Scientist: The target is a porin family protein from Campylobacterales, with this sequence: MKILKNTLASVLVLSTLASAGTFEQNGVKEGNNRVAATARLTSPDEGDENIQFIGQYGKFLTDDIEIMLDVFTHTQNAETIYMLGAGVNYYFAKTPTLTPYIGAQYYHSDYTATGDWDSNGMRTNIGAHKFLTENFAITPEAGALFIDFEDYRESYLNIYLTYFFD

The starting minibinder is: DSAESELKAEQAIIIVNWSLEAAEYIEDPAVRKFIRNFLNAFRDYYEGKLEAVRRGEIEDYIFDPFEFLREFFRKYLQ

Modelled complex:
């Protein structure tokens, strides 16, 4: 399944929410914690459905710098690949309801499907938290993933639901 | 396929345009200028890919951070 309907829904939701902001975000702030999640389903013509989940946790070291952990899973044909990532997000600008960022993460997978016991990767991204409340945001993120298994490369778009707490 | 690639570029352009809007809040003029130039390079990249997909010149693309950085420095470091 393509992400076509997710893109259209994202445009409509973000357009609506952009007109509703009467608060100031309290999420991107030194000391705060962030959790985020997204999922994708694809249904090929043959074979089992692909299921991908991404979950994130971050900790703000300053108002502008977040260290973060990422868990990426991919399940197809009753097999699940896990990748664990760690990295940094830098928040280069802030408005009351919008906090864009750039980031980079290193990934490691210890699943044996590669013929080795591990695979390594890197992700680079740009995204933005569009706050719906002081602590809750919808977060579109675009980027590229590079995995050294068979020199795999992917450009991606994810839309996270994101919650911040102290 | 080509529809997915088009949507990925359109979404990335939305993120970049939001980021450009937010960059106007940066108080330091030198930092603001650098960030705007960097974001404009992102926009140029994704708009180029979007046009190429729409013209049928490519069906997909992979963001290459080294190609992007090389072009950014070429355009903005004369």
């Amino acid at each position: 399944m393509k992400i076509l309907k997710n893109t259209l829904a994202s445009v409509l939701v973000l357009s609506t929410l952009a007109s509703a902001g009467t608060f100031e975000q309290n999420g991107v702030k030194e000391g705060n914690n962030r959790v985020a999640a997204t999922a994708r389903l694809t249904s090929p013509d043959e074979g089992d459905e692909n299921i991908q989940f991404i979950g994130q946790y971050g900790k703000f070291l300053t108002d502008d710098i977040e260290i973060m952990l990422d868990v990426f899973t991919h399940t197809q044909n009753a097999e699940t690949i896990y990748m664990l990532g760690a990295g940094v997000n830098y928040y280069f600008a802030k408005t009351p309801t919008l906090t864009p960022y750039i980031g980079a993460q290193y990934y490691h997978s210890d699943y044996t499907a590669t013929g080795d016991w591990d695979s390594n990767g890197m992700r680079t991204n740009i995204g933005a938290h569009k706050f719906l409340t002081e602590n809750f945001a919808i977060t579109p993120e675009a980027g590229a993933l590079f995995i050294d298994f068979e020199d795999y490369r992917e450009s991606y778009l994810n839309i996270y639901l994101t919650y911040f707490f102290d | 396929d080509s529809a997915e690639s088009e949507l990925k570029a359109e979404q990335a352009i939305i993120i970049v345009n939001w980021s450009l809007e937010a960059a106007e809040y940066i108080e330091d003029p030198a930092v603001r200028k650098f960030i705007r130039n960097f974001l404009n390079a992102f926009r140029d990249y994704y708009e180029g890919k979007l046009e190429a997909v729409r013209r049928g010149e490519i069906e997909d693309y992979i963001f290459d951070p080294f190609e992007f950085l090389r072009e950014f420095f070429r355009k903005y470091l004369q």

All structures and binding outcomes here are a model's predictions, not measurements.

How does F63N, in a binder loop, fare in the first round?

Colleague: It ranks lower than the start. F63 rests against target A144, and its backbone hydrogen-bonds to target S155. With asparagine, the binder has no reliable predicted placement. Asparagine could make the same backbone bond, so the missing ring is the likelier cause.

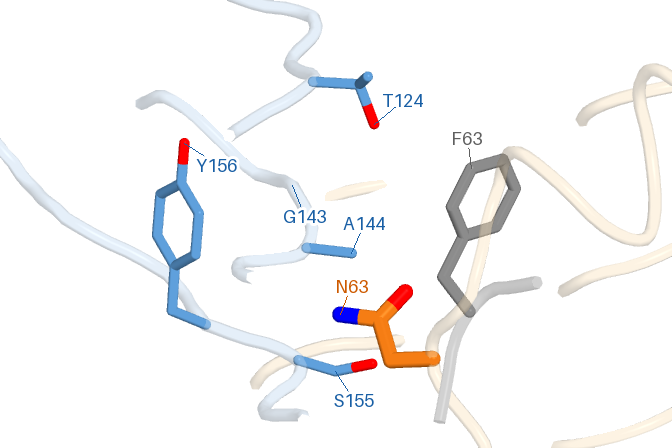
F63N is overlaid on the earlier design's pose near target A144 and S155, with the old side chain gray, the new one orange and target residues blue. Dashes in these pictures mark polar contacts in a single prediction; a bond that most other predictions lack is treated as absent in the text.

Scientist: What about A3F/I15S, both in helix 1?

Colleague: The pair is inferior by the score, and its position on the target is uncertain. Binder A3 has no steady contact, whereas I15 sits against target I126, G127 and P140 through A142. A small polar serine probably covers that strand surface poorly, though neither mutation is tested alone.

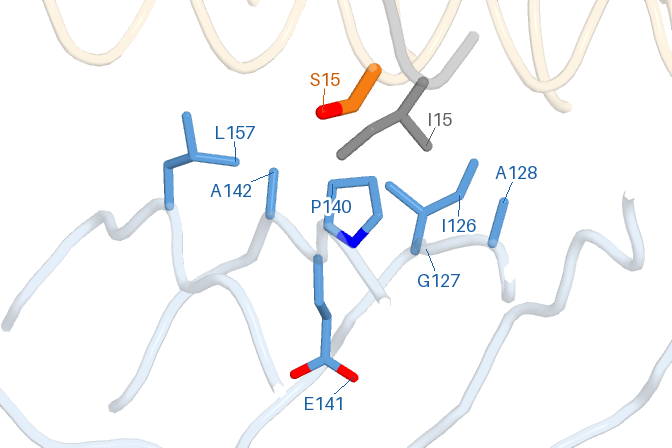
I15S is shown with target I126, G127 and P140 through A142.

Scientist: And L7N, in the same helix?

Colleague: That is expected to reduce affinity. Binder L7 lies against L4 and T7 of a target helix, and the variant yields no trustworthy complex. A polar amide presumably replaces leucine's nonpolar packing badly.

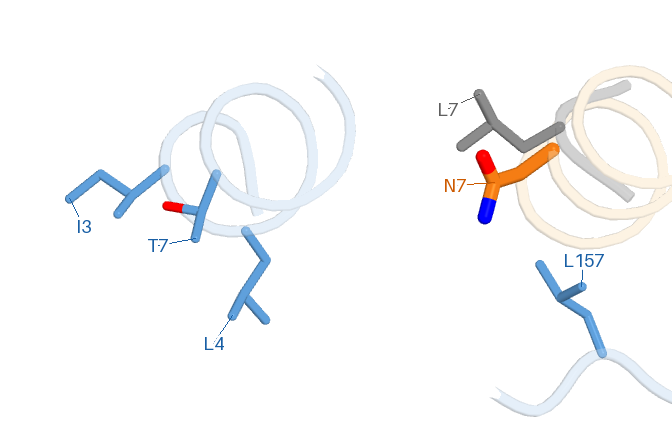
L7N appears beside target I3, L4 and T7.

Scientist: What happens with A22L/L39I, in helices 1 and 2?

Colleague: It ranks lower, so the start remains the working design. Binder A22 meets target P100 and binder L39 meets target F92, but the variant cannot be placed with confidence. Leucine may crowd the alanine's space, or isoleucine's branching may fit poorly; this round cannot separate them.

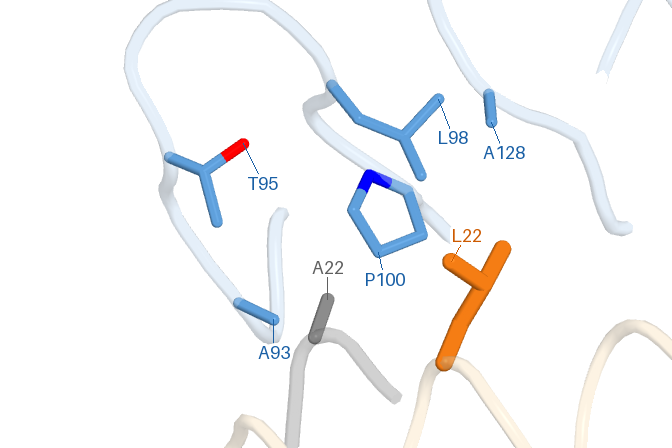
A22L is drawn with target A93, L98 and P100.

Scientist: How about K8L/F42L, also in helices 1 and 2?

Colleague: It ranks far higher and becomes the working design. Binder K8 hydrogen-bonds to the backbone of target S155 and touches Y156; leucine instead lies against target S155 and L157. Binder position 42 keeps its contact with target I126. Elsewhere, binder L7 shifts from target L4 to V11, while binder E4 and P65 gain target I3 and T124, respectively. Leucine may suit the nonpolar surroundings of target L157 better than a charge does, but the credit belongs to the pair.

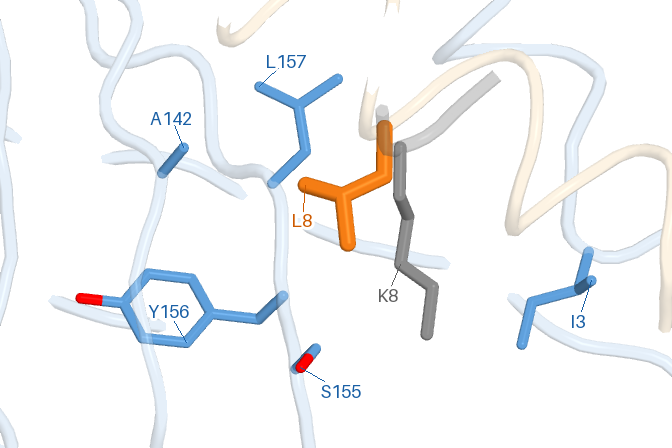
K8L is shown near target S155, Y156 and L157.

Scientist: What does F63R/P65A do, in the loop and helix 3?

Colleague: It is far inferior by the score, with no dependable binding arrangement. In the working design, F63 covers target A144 and P65 meets target T124 and F146. Adding a charge and removing proline's rigid ring could each disturb this largely nonpolar patch.

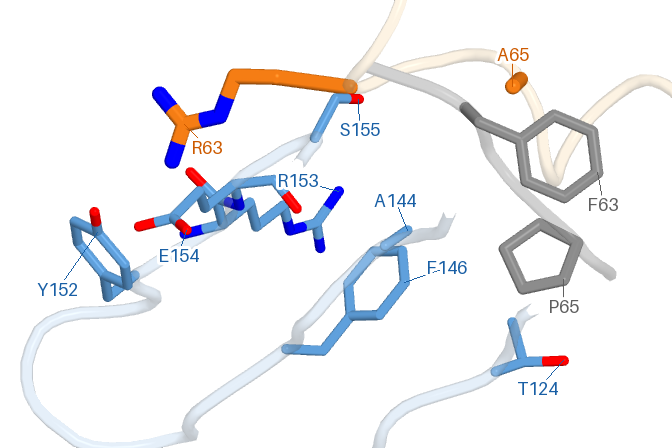
F63R/P65A is overlaid on the earlier design's pose near target T124, A144 and F146.

Scientist: And Y25Q, at the end of helix 1?

Colleague: Affinity is expected to fall sharply. Binder Y25 lies against T95 and P96 in a target loop, while glutamine only grazes target K94 and T95. Aromatic rings often stack well on proline, and losing that broad face plausibly explains the drop.

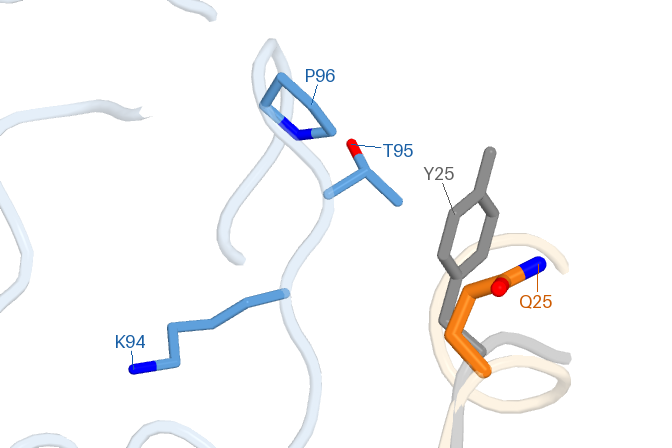
Y25Q appears with target K94, T95 and P96.

Scientist: What comes of V31K, in helix 2?

Colleague: It ranks higher and joins K8L/F42L in the working design. Valine makes no steady contact, but lysine hydrogen-bonds to target Y90. Its long side chain and terminal amine seem to extend the interface to a polar partner that valine cannot use.

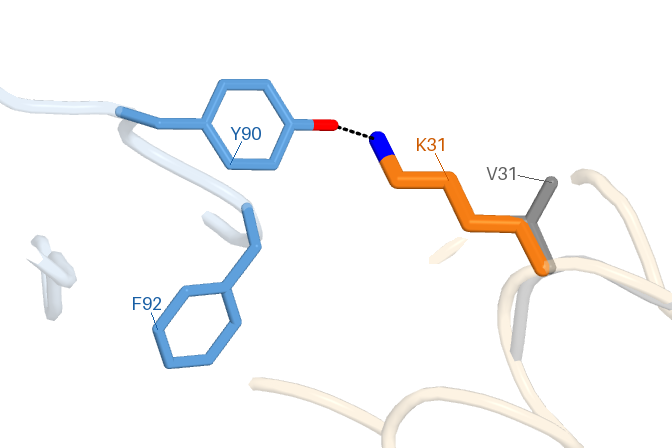
V31K is drawn beside target Y90 and F92.

Scientist: How does E4W, early in helix 1, compare?

Colleague: It ranks about the same and is not kept. Binder E4 touches target I3, whereas tryptophan reaches target K5, L8 and L157. Other contacts rearrange: binder L8 trades target Y156 for L157, and binder Y61 trades target R153 and E154 for a backbone hydrogen bond to S155. The gains and losses may cancel.

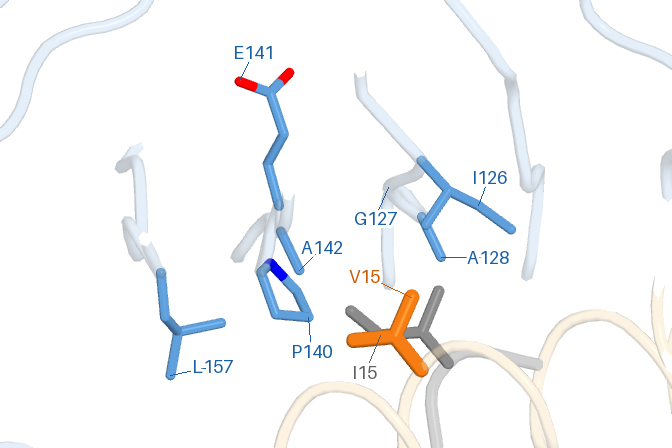
I15V is shown among target I126, G127, P140 and E141.

Scientist: That I15V mutation belongs to the round between V31K and E4W. How does I15V/P65S fare against the same working design?

Colleague: It ranks far lower. Valine keeps target I126, G127 and P140 but loses E141. Serine hydrogen-bonds to target T124 yet gives up proline's contact with A144. Binder Y25 and F63 also lose target P96 and G143, respectively, although binder A22 gains target L98. The new bond apparently cannot offset looser packing, but neither mutation can be blamed alone.

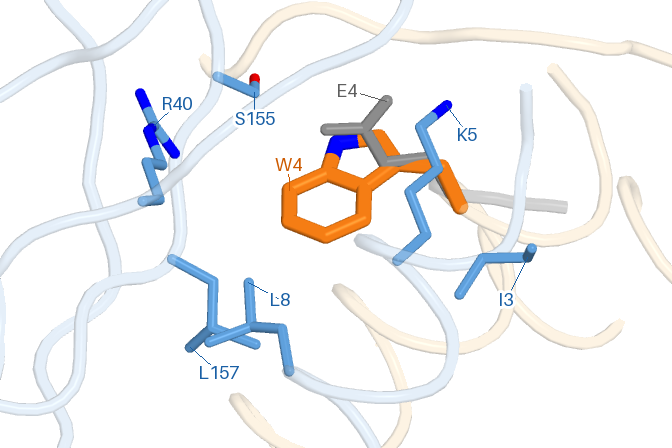
E4W appears with target I3, K5, L8 and L157.

Scientist: What about I15L, in the round after E4W?

Colleague: The score is essentially unchanged, and isoleucine stays. Leucine retains target I126, G127, P140 and E141 and adds A128. This patch seems to accept either shape of an equally large nonpolar side chain.

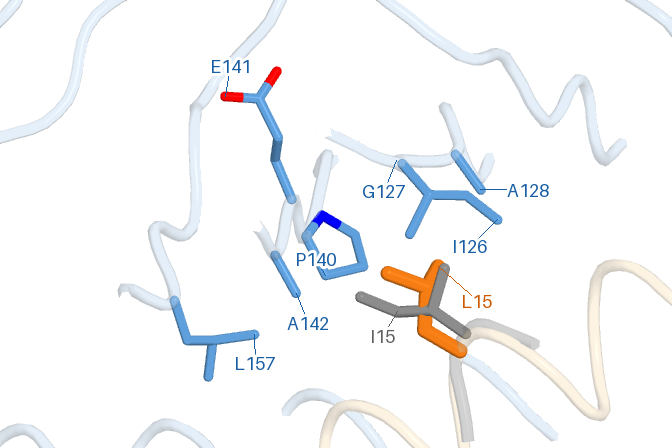
I15L is shown with target I126, A128 and P140.

Scientist: And W18A, further along helix 1?

Colleague: It ranks about level, so the working design is unchanged. Tryptophan touches target L14, L17, L98, K130 and P140; alanine keeps only L17, while binder Q11 gains target S10. The contacts do not explain why so much packing is dispensable.

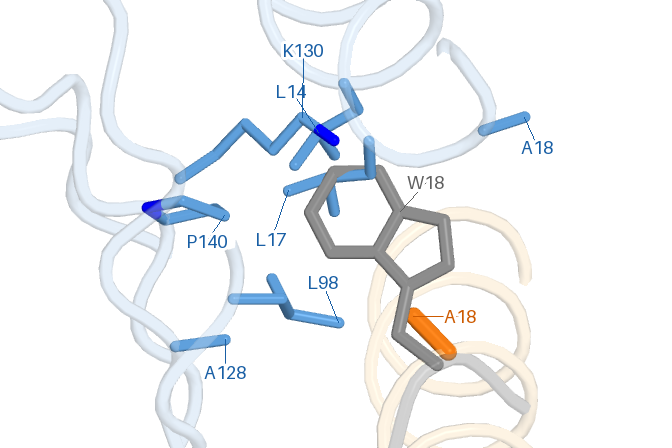
W18A is drawn among target L14, L17, L98, K130 and P140.

Scientist: Where does S19V/L39V land?

Colleague: Far lower in the ranking. Binder V19 keeps serine's contacts with target F92 and P100, but the shortened residue 39 no longer reaches F92. Binder I15 also loses target I126, G127 and E141 while gaining L157. Extra bulk at 19 or lost reach at 39 may shift helix 1 on the strands.

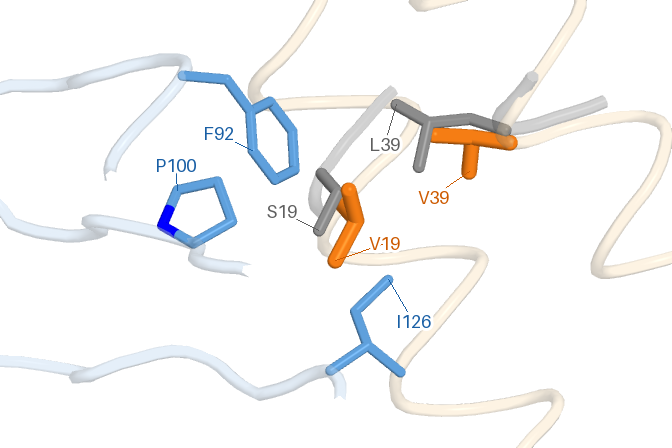
S19V/L39V appears near target F92, P100 and I126.

Scientist: What does Q11Y do, in the middle of helix 1?

Colleague: Predicted affinity hardly changes, and it is not carried forward. Glutamine touches target L14 and L157, while tyrosine meets L157 and I159. Binder Y25 also loses target P96, so the ring appears to exchange contacts without a net benefit.

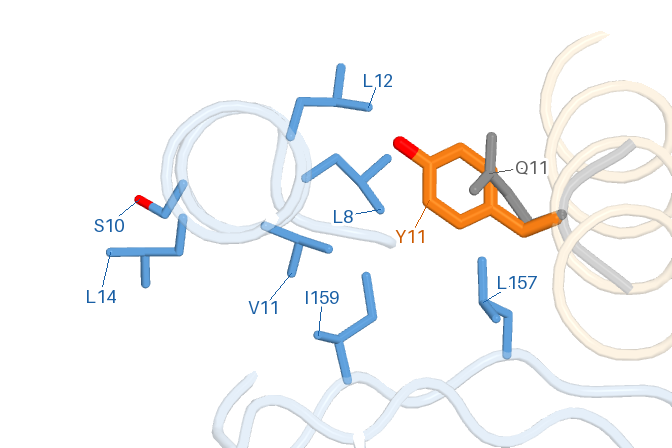
Q11Y is shown beside target L14, L157 and I159.

Scientist: How about I15L/I62A, in helix 1 and the loop?

Colleague: That combination is inferior by the score. Leucine again adds target A128, and since I15L alone is neutral, I62A is the likely cause. Binder I62 has a backbone hydrogen bond to target S155, whereas alanine just touches R153. Binder Y61 loses target R153 and E154, and binder F63 loses target G143. Isoleucine may help hold the whole loop in position.

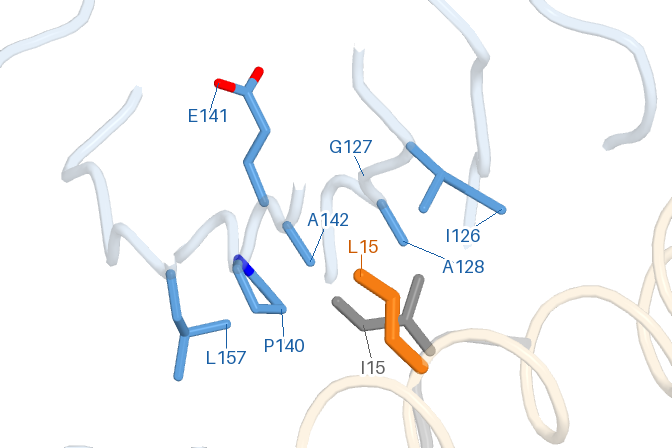
I15L is drawn among target I126, G127, A128 and P140.

Scientist: And Q11G?

Colleague: It is expected to enhance affinity and is kept. Glutamine lies against target L14 and L157, while glycine only brushes target V11 and L157. The contacts do not explain the gain. Simple relief of crowding is doubtful too, because the larger tyrosine does no worse than glutamine.

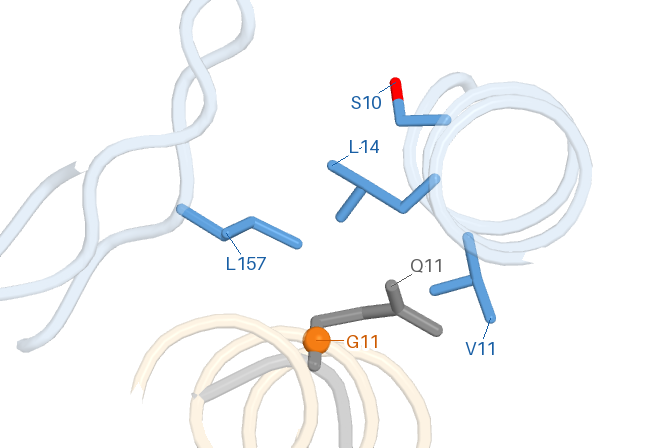
Q11G appears with target V11, L14 and L157.

Scientist: Which design is best overall?

Colleague: K8L/Q11G/V31K/F42L, which ranks far higher than the start and has a confidently predicted interface. Its sequence is: DSAESELLAEGAIIIVNWSLEAAEYIEDPAKRKFIRNFLNALRDYYEGKLEAVRRGEIEDYIFDPFEFLREFFRKYLQ

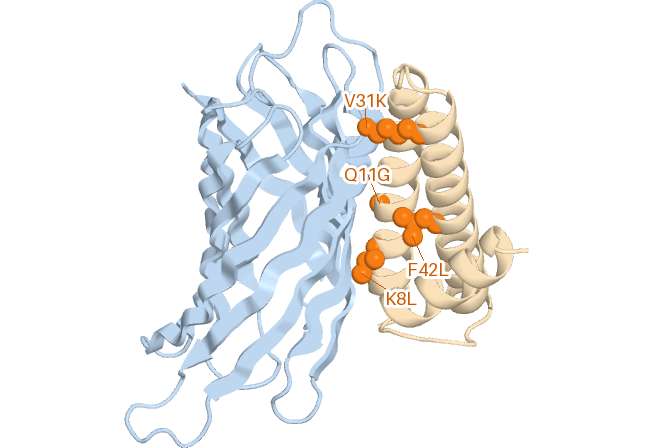
The whole final complex shows the target in pale blue and the binder in pale orange, with side chains that differ from the start as orange spheres.

Scientist: What does this target want from a binder?

Colleague: The predictions favor nonpolar packing supported by a few hydrogen bonds. Single mutations argue for binder L7 against the target helix, aromatic Y25 against target P96, F63 against target A144, and K31 reaching target Y90. Glycine is preferred at binder position 11, and leucines at 8 and 42 are favored together. Position 15 accepts isoleucine or leucine, while 4 and 18 tolerate the large changes tried.

Paired mutations suggest, less firmly, keeping binder I62 and P65, small residues at 19 and 22, and L39 against target F92. The predictions disfavor polar replacements at binder positions 7, 25 and 63, and combinations that shrink 15 or 39. Extra contacts alone do not ensure a higher rank.